Mutations in a minibinder against a bacterial RES domain-containing protein

The starting design is a 91-residue minibinder that lays its first two helices against a bacterial RES domain-containing protein. All structures are computed, and the effect of each mutation is inferred from those models rather than measured.

Target sequence: MGEVWSRVSGSFYRAVNPAHQDAALRGSRLAGRYSKPNQRTLYLSSSPEGVDAAMIAHAQGRVDELVLLKFHVEAHNIVDLRDPAVLLVAGVNLAEAVAPWQDIVKNGGEPASWKVRRLEGLGATGLIDPSRKRPGRWHLTLFRWNSADAPRVALD

Starting design: NKKLKKKINELLFASIRKMLKYLKELVSSVDDGDGDDLEEDFYDIVDWLYILFEHLVKNGGNEEIIKQLKELVEKLIKEFEERIRKKREKQ

A model of the two together, with the target as the first chain:
Amino acid sequence: MGEVWSRVSGSFYRAVNPAHQDAALRGSRLAGRYSKPNQRTLYLSSSPEGVDAAMIAHAQGRVDELVLLKFHVEAHNIVDLRDPAVLLVAGVNLAEAVAPWQDIVKNGGEPASWKVRRLEGLGATGLIDPSRKRPGRWHLTLFRWNSADAPRVALD
Amino acid sequence: NKKLKKKINELLFASIRKMLKYLKELVSSVDDGDGDDLEEDFYDIVDWLYILFEHLVKNGGNEEIIKQLKELVEKLIKEFEERIRKKREKQ
Repeated sequence: MGEVWSRVSGSFYRAVNPAHQDAALRGSRLAGRYSKPNQRTLYLSSSPEGVDAAMIAHAQGRVDELVLLKFHVEAHNIVDLRDPAVLLVAGVNLAEAVAPWQDIVKNGGEPASWKVRRLEGLGATGLIDPSRKRPGRWHLTLFRWNSADAPRVALD
Repeated sequence: NKKLKKKINELLFASIRKMLKYLKELVSSVDDGDGDDLEEDFYDIVDWLYILFEHLVKNGGNEEIIKQLKELVEKLIKEFEERIRKKREKQ
């Protein structure tokens, strides 16, 4: 089997409501591109500019008072969706990863992008996809962290 | 490895075809959907498409075909933006 796992080390960013700053490491329980409701997931950006403030504000109620938090991450078993060789070896259906999801979720549906989460059952602790609003930037999505044999995430 | 590059290019073209289908579906959904959510989903796919085009170029994909696909994406962007603009003007 070809190289499917990536390791990630460095600084990552998340915008949170100041009232929920103490819970920032718990991740999100809200539906997201790769997560059902109550399926805790940590969505991180590789840059401060890549944080999706509108999505976070919608979930938390206000845009203009969000706090940008910086985390140090040491992660392993990450599937990099940006790499076509990784997609081929991991058997990732890119049509699922890129499927429109927001309107479907708003209308009570189940977007195809939730199927990408099966990577977790194959041993992935998370994935990388491109930043949808900033070319050349990317996002790190963690399925688990700060438990036995999981990626380590620490607030700076 | 030429065999791996061929498999990757086949994967990339298949993915681009499905993404174009999604873009067409999003254009058709403008009147019935939430404009902001549709716009976000639409540009997510556009960003992915340009990444895949870059991979095709690096892997020696047919440049005339890639040019034609890029032109189709730009046509879909123009149509999507015009429909969104008209929808917002009616509100």

Binder helix 1 follows a largely nonpolar strip of the target, from Pro84 and Leu88 through Leu94 and Val98 to Pro100. Helix 2 runs back alongside it, presenting acidic residues to the target's Arg33, Gln102, Lys106 and Arg132. The starting design is the first lead, and each candidate is made from the current lead and compared with it. Mutated residues always belong to the binder.

The first candidate changes Leu26 to Phe in helix 1 and is predicted to bind far worse. Leucine rests on the target's Pro100. The larger ring may not fit there, but the mutant cannot be placed reliably enough to tell.

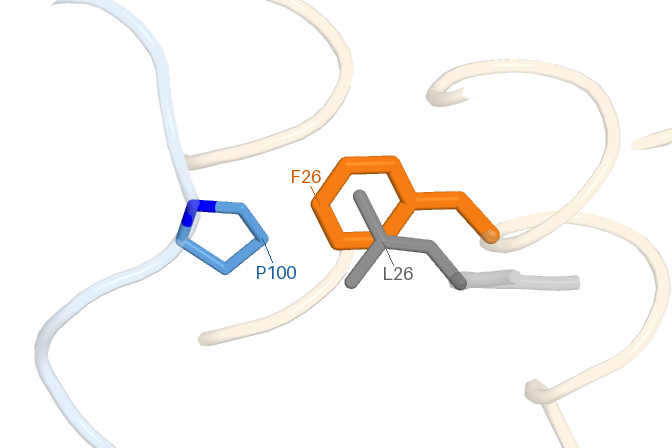
Leu26 to Phe near Pro100, with the old side chain in gray, the new one in orange and the target in blue. Only one of the repeated predictions is pictured each time, with dashes for its possible hydrogen bonds; the text goes by what most predictions agree on, which may be fewer bonds.

Ile16 to Val with His55 to Asn makes little difference in silico, and neither is kept. Position 16, in helix 1, has no persistent target contact. In helix 2, Asn55 still touches the target's Pro84 but lacks histidine's hydrogen bond to the Arg82 backbone, which suggests that bond is dispensable.

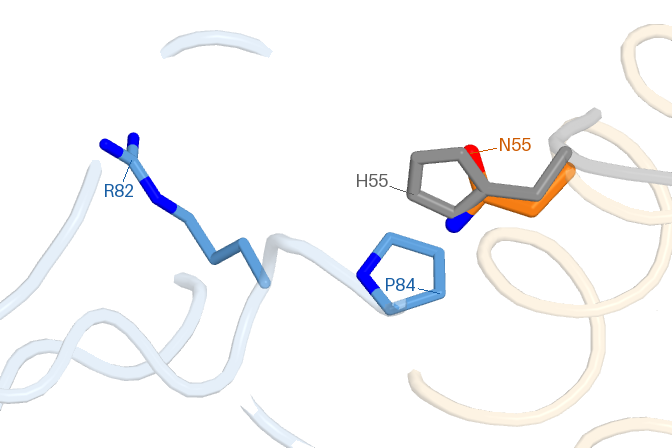
His55 to Asn beside target Arg82 and Pro84.

Asp37 to Phe, in helix 2, outperforms the starting design in silico and becomes the current lead. Aspartate pairs with the target's Lys106 but also lies near the like charge of Asp103. Phenylalanine lies against both, retains contact with Gln102 and reaches Met55, His58 and Ala59. Removing the repulsion and covering more surface probably outweigh the lost salt bridge.

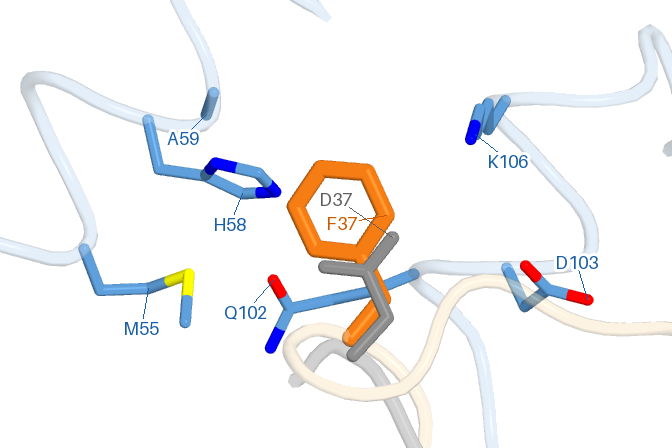
Asp37 to Phe among target Met55, His58, Ala59, Gln102, Asp103 and Lys106.

Trp48 to Thr, also in helix 2, is expected to give a stronger binder and is carried forward. Tryptophan touches the target's Leu81, Leu94, Val98 and Pro130, whereas threonine touches only Val98. Elsewhere, binder Asp41 gains a hydrogen bond to Gln102 and Tyr22 loses one to the Ala95 backbone. The contacts alone do not explain the gain, though removing the bulky indole may let the helices settle better.

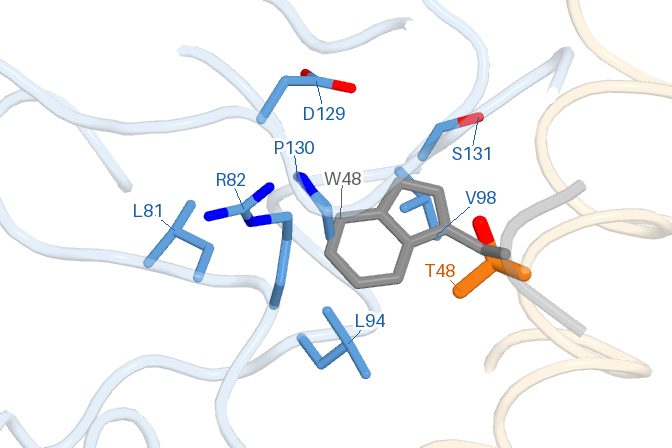
Trp48 to Thr near target Leu81, Leu94, Val98 and Pro130.

Changing Thr48 to Met leaves predicted binding about level, so threonine stays. Methionine recovers contact with the target's Leu94 and Pro130 without evident benefit. The site appears to accept a small or flexible side chain more readily than a large, rigid one.

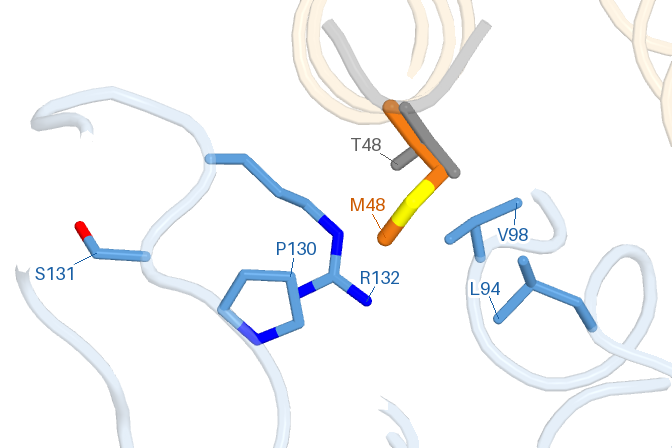
Thr48 to Met near target Leu94, Val98 and Pro130.

Ile45 to Tyr, in helix 2, greatly underperforms in silico. Isoleucine sits against the target's Val98 and Pro100. Tyrosine keeps both contacts and adds hydrogen bonds to the backbone of Ala95 and Ala99, but binder Met19 loses contact with Leu94. The ring may crowd a site suited to a compact aliphatic group.

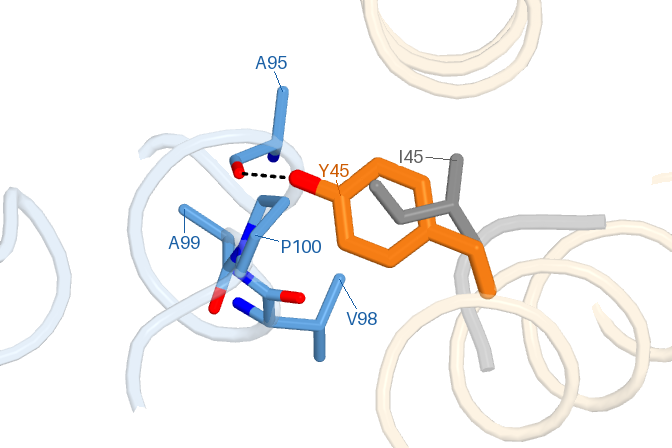
Ile45 to Tyr beside target Ala95, Val98, Ala99 and Pro100.

Lys18 to Gln with Glu40 to Asp is predicted to bind better, and this candidate becomes the current lead. In helix 1, glutamine contacts the target's Ala95 just as lysine does. In helix 2, the shorter Asp40 remains near the acidic Asp52 but gains a hydrogen bond to Gln102 and a salt bridge to Lys133. These bonds are a plausible cause, although neither mutation is tested alone.

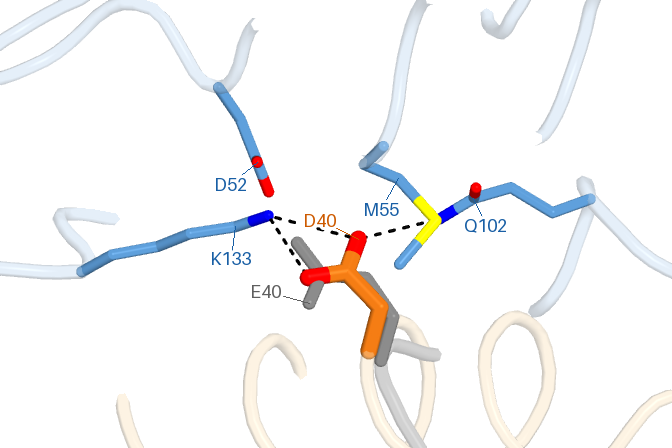
Glu40 to Asp among target Asp52, Met55, Gln102 and Lys133.

Leu4 to Tyr with Gly33 to His is expected to be a much weaker binder. Both original residues only graze the target. Tyr4, in helix 1, now meets Ala85 and Leu88, and His33, in the loop after that helix, hydrogen bonds to Asp103. However, binder Asp34 loses its hydrogen bonds to His58 and Asp103. The loop may need glycine's flexibility, though Tyr4 could also be responsible.

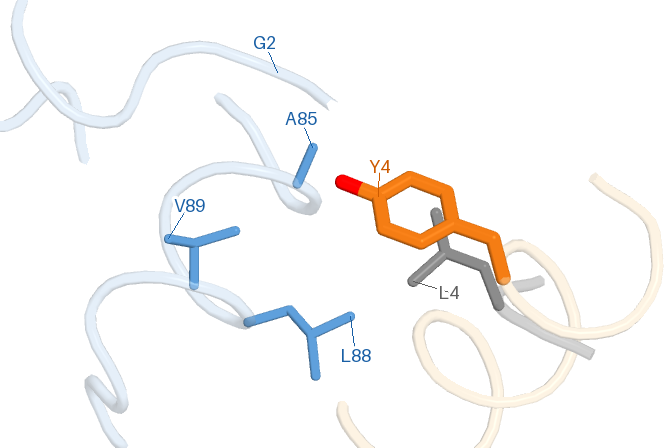
Leu4 to Tyr near target Ala85 and Leu88.

For Asp36 to Glu, early in helix 2, the prediction is essentially unchanged and the lead stands. Aspartate brushes the target's Met55 and His58, while the longer glutamate hydrogen bonds to His58. A bond at this probably exposed edge may gain little over bonding to water.

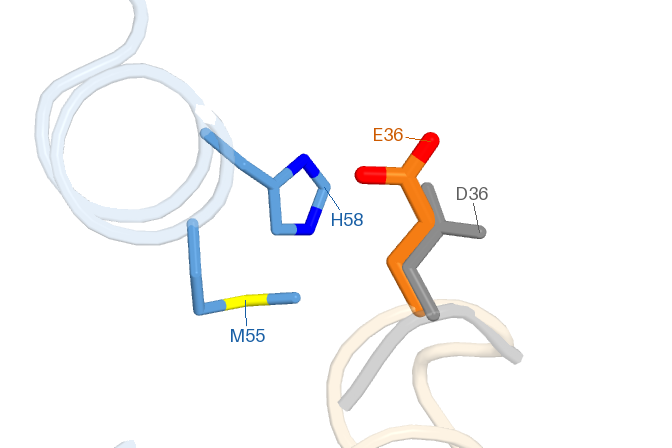
Asp36 to Glu beside target Met55 and His58.

Asp34 to Glu with Asp44 to Ser is predicted to bind much worse. In the loop, Glu34 preserves the salt bridge to the target's Lys106 but loses His58. In helix 2, Ser44 gives up a salt bridge to Arg33, and its backbone bonds to Ser131. Binder Phe37 also slips from Met55 and Ala59. Either the longer acid or the missing charge could account for the decline.

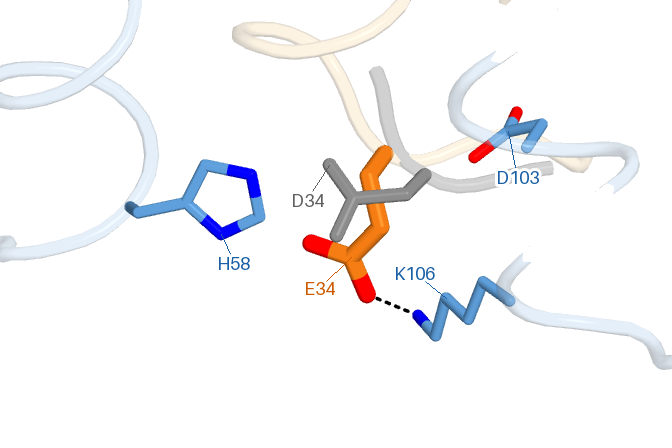
Asp34 to Glu near target His58, Asp103 and Lys106.

Ile8 to Val with Ile51 to Arg performs much like the current lead in silico and is not adopted. In helix 1, Val8 stays on the target's Pro84 and trades Ala85 for Leu88. In helix 2, Arg51 reaches Ser131, where isoleucine has no consistent contact, but forms no salt bridge. Both changes seem tolerated.

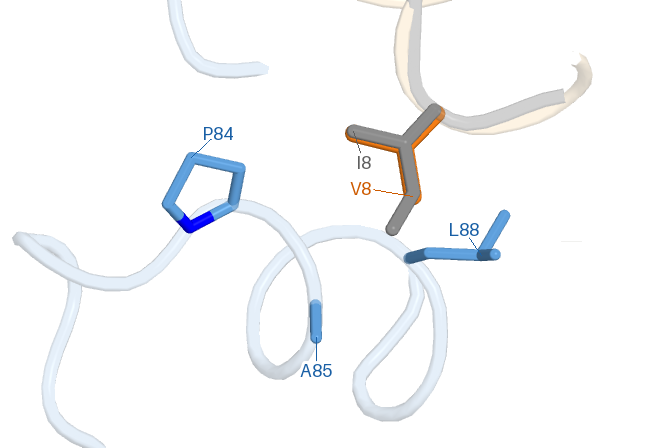
Ile8 to Val near target Pro84, Ala85 and Leu88.

Lys7 to Gln with Ile8 to Phe, both in helix 1, is expected to be a weaker binder. Gln7 loses lysine's contact with the target's Leu88. Phe8 touches Pro84 and Leu88 as valine does, but binder Leu12 comes away from Pro84. The ring's bulk or the loss of lysine's long chain may loosen this end.

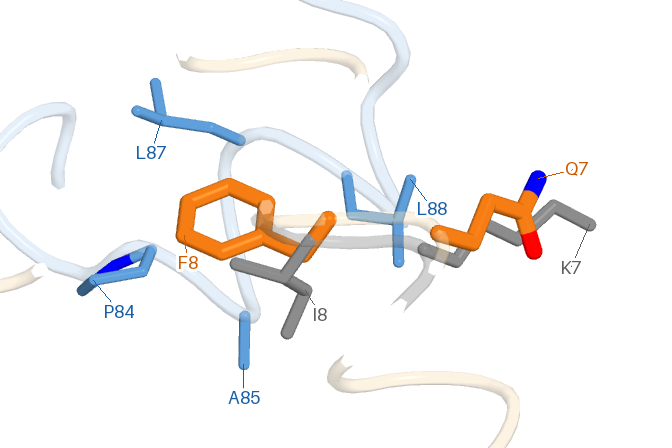
Lys7 to Gln and Ile8 to Phe near target Pro84, Ala85, Leu87 and Leu88.

Leu26 to Phe, now made in the current lead, underperforms by a wide margin in silico. The ring still meets the target's Pro100, but binder Leu12 loses Pro84 and Ile51 gains Pro130. These distant changes suggest that the extra bulk shifts the binder.

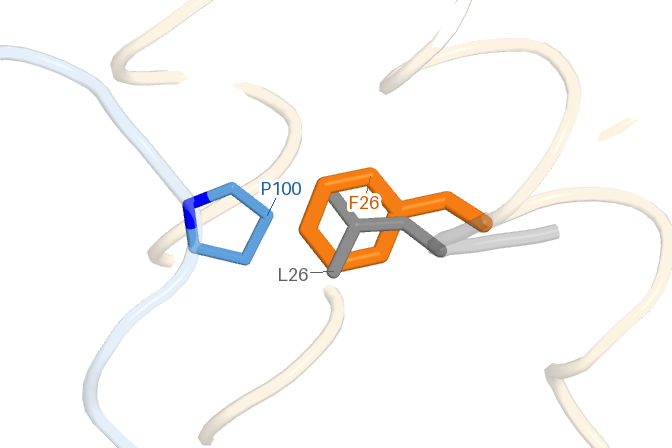
Leu26 to Phe beside target Pro100.

Asp36 to Gln with Phe37 to Val is predicted to bind far worse. Gln36 makes no lasting contact. Val37 retains only the target's Gln102 and Asp103, leaving Met55, His58, Ala59 and Lys106, and binder Asp34 loses its bond to His58. Valine is probably too small to span this patch, although its effect is not isolated.

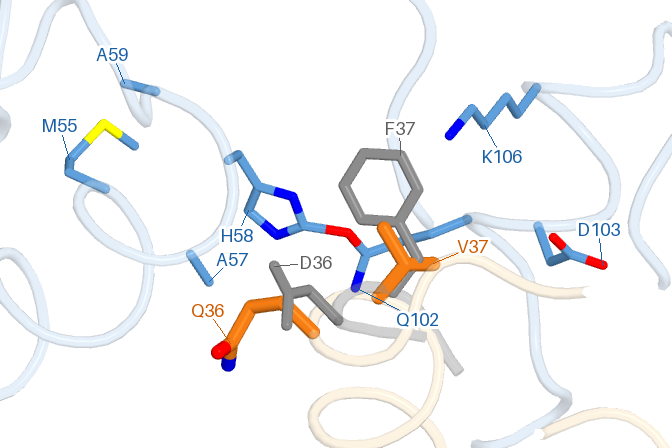
Asp36 to Gln and Phe37 to Val near target Met55, His58, Ala59, Gln102, Asp103 and Lys106.

With Gln18 to Phe, the candidate is expected to be a much weaker binder. Both side chains contact only the target's Ala95, but binder Met19 now loses Ala95, Asp34 its bond to His58, and Phe37 its contact with Met55. A rigid ring may disturb a seating that flexible polar chains allow.

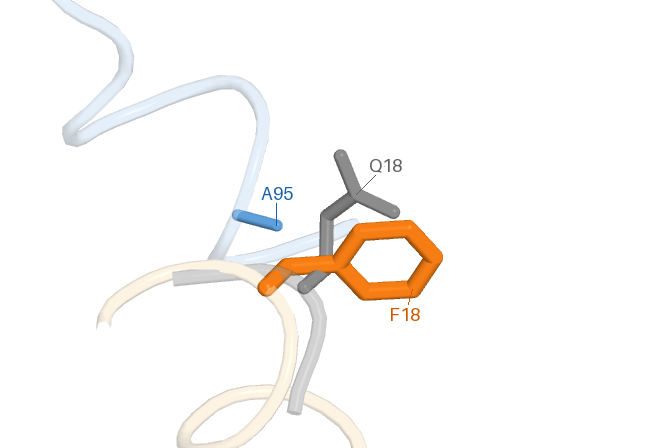
Gln18 to Phe beside target Ala95.

Leu12 to Tyr with Gly33 to Arg falls far short of the current lead in silico. Tyr12, in helix 1, keeps leucine's contact with the target's Pro84, and Arg33 adds a salt bridge to Asp103. As with histidine at 33, binder Asp34 loses its hydrogen bonds to His58 and Asp103. This again hints that the loop needs glycine, although Tyr12 may contribute.

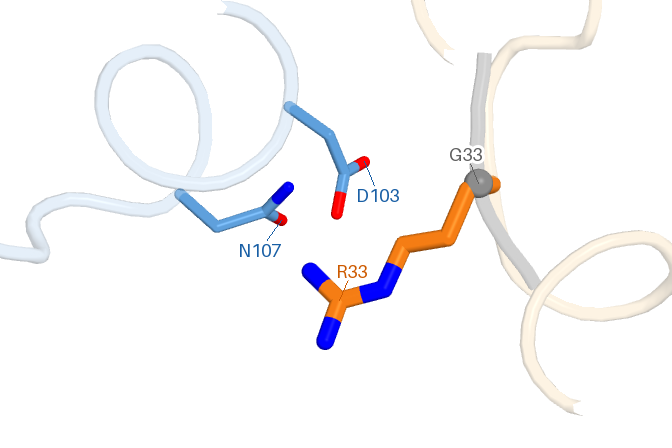
Gly33 to Arg near target Asp103 and Asn107.

Leu26 to Asp with Asp34 to Lys is predicted to bind much worse. Neither new residue holds a target contact, and binder Phe37 loses Met55, His58 and Ala59. A carboxylate is a poor partner for the target's nonpolar Pro100, and lysine puts a like charge where aspartate pairs with Lys106, so both may be costly.

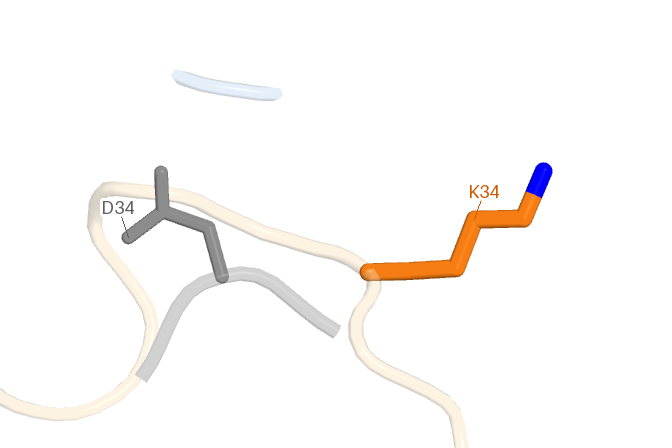
Asp34 to Lys, with the previous binder overlaid on the new pose and no target residue close enough to draw.

The best design overall carries Lys18 to Gln, Asp37 to Phe, Glu40 to Asp and Trp48 to Thr. It is predicted to bind far better than the starting design, and its interface is modelled with confidence.

Final design: NKKLKKKINELLFASIRQMLKYLKELVSSVDDGDGDFLEDDFYDIVDTLYILFEHLVKNGGNEEIIKQLKELVEKLIKEFEERIRKKREKQ

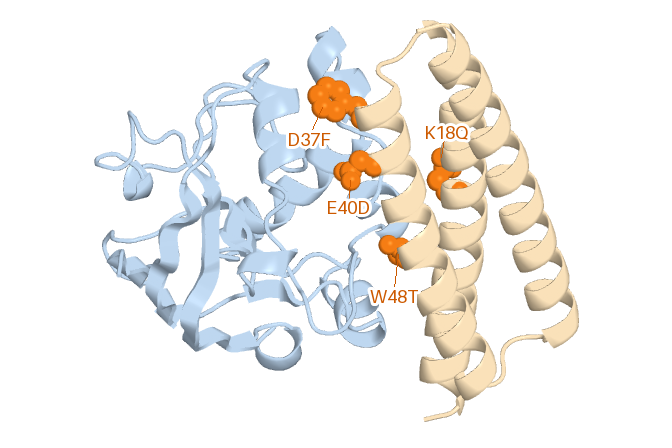
The final complex, with the target in pale blue, the binder in pale orange and the side chains that differ from the start as orange spheres.

For this target, the predictions favor modestly sized side chains along the nonpolar strip: binder Ile8 or Val8 and Leu12 at Pro84, Met19 at Leu94, Leu26 and Ile45 at Pro100, and Thr48 or Met48 at Val98. The existing Tyr22 lies over Ala95 to Pro100, and position 18 suits a flexible polar residue. An added aromatic ring is favored at 37, where it spans the target's Met55 to Ala59 and Gln102 to Lys106. The best model surrounds it with aspartates, with Asp34 facing His58 and Lys106, Asp40 facing Gln102 and Lys133, Asp41 facing Trp101 and Gln102, and Asp44 facing Arg33.

The predictions disfavor aromatic bulk at binder positions 18, 26, 45 and 48, and an acid at 37 beside the target's Asp103. With less certainty, since the mutations come in pairs, they also argue against shrinking Phe37 or replacing Gly33, Asp34 or Asp44. An added contact seems of little value when it unsettles those already made.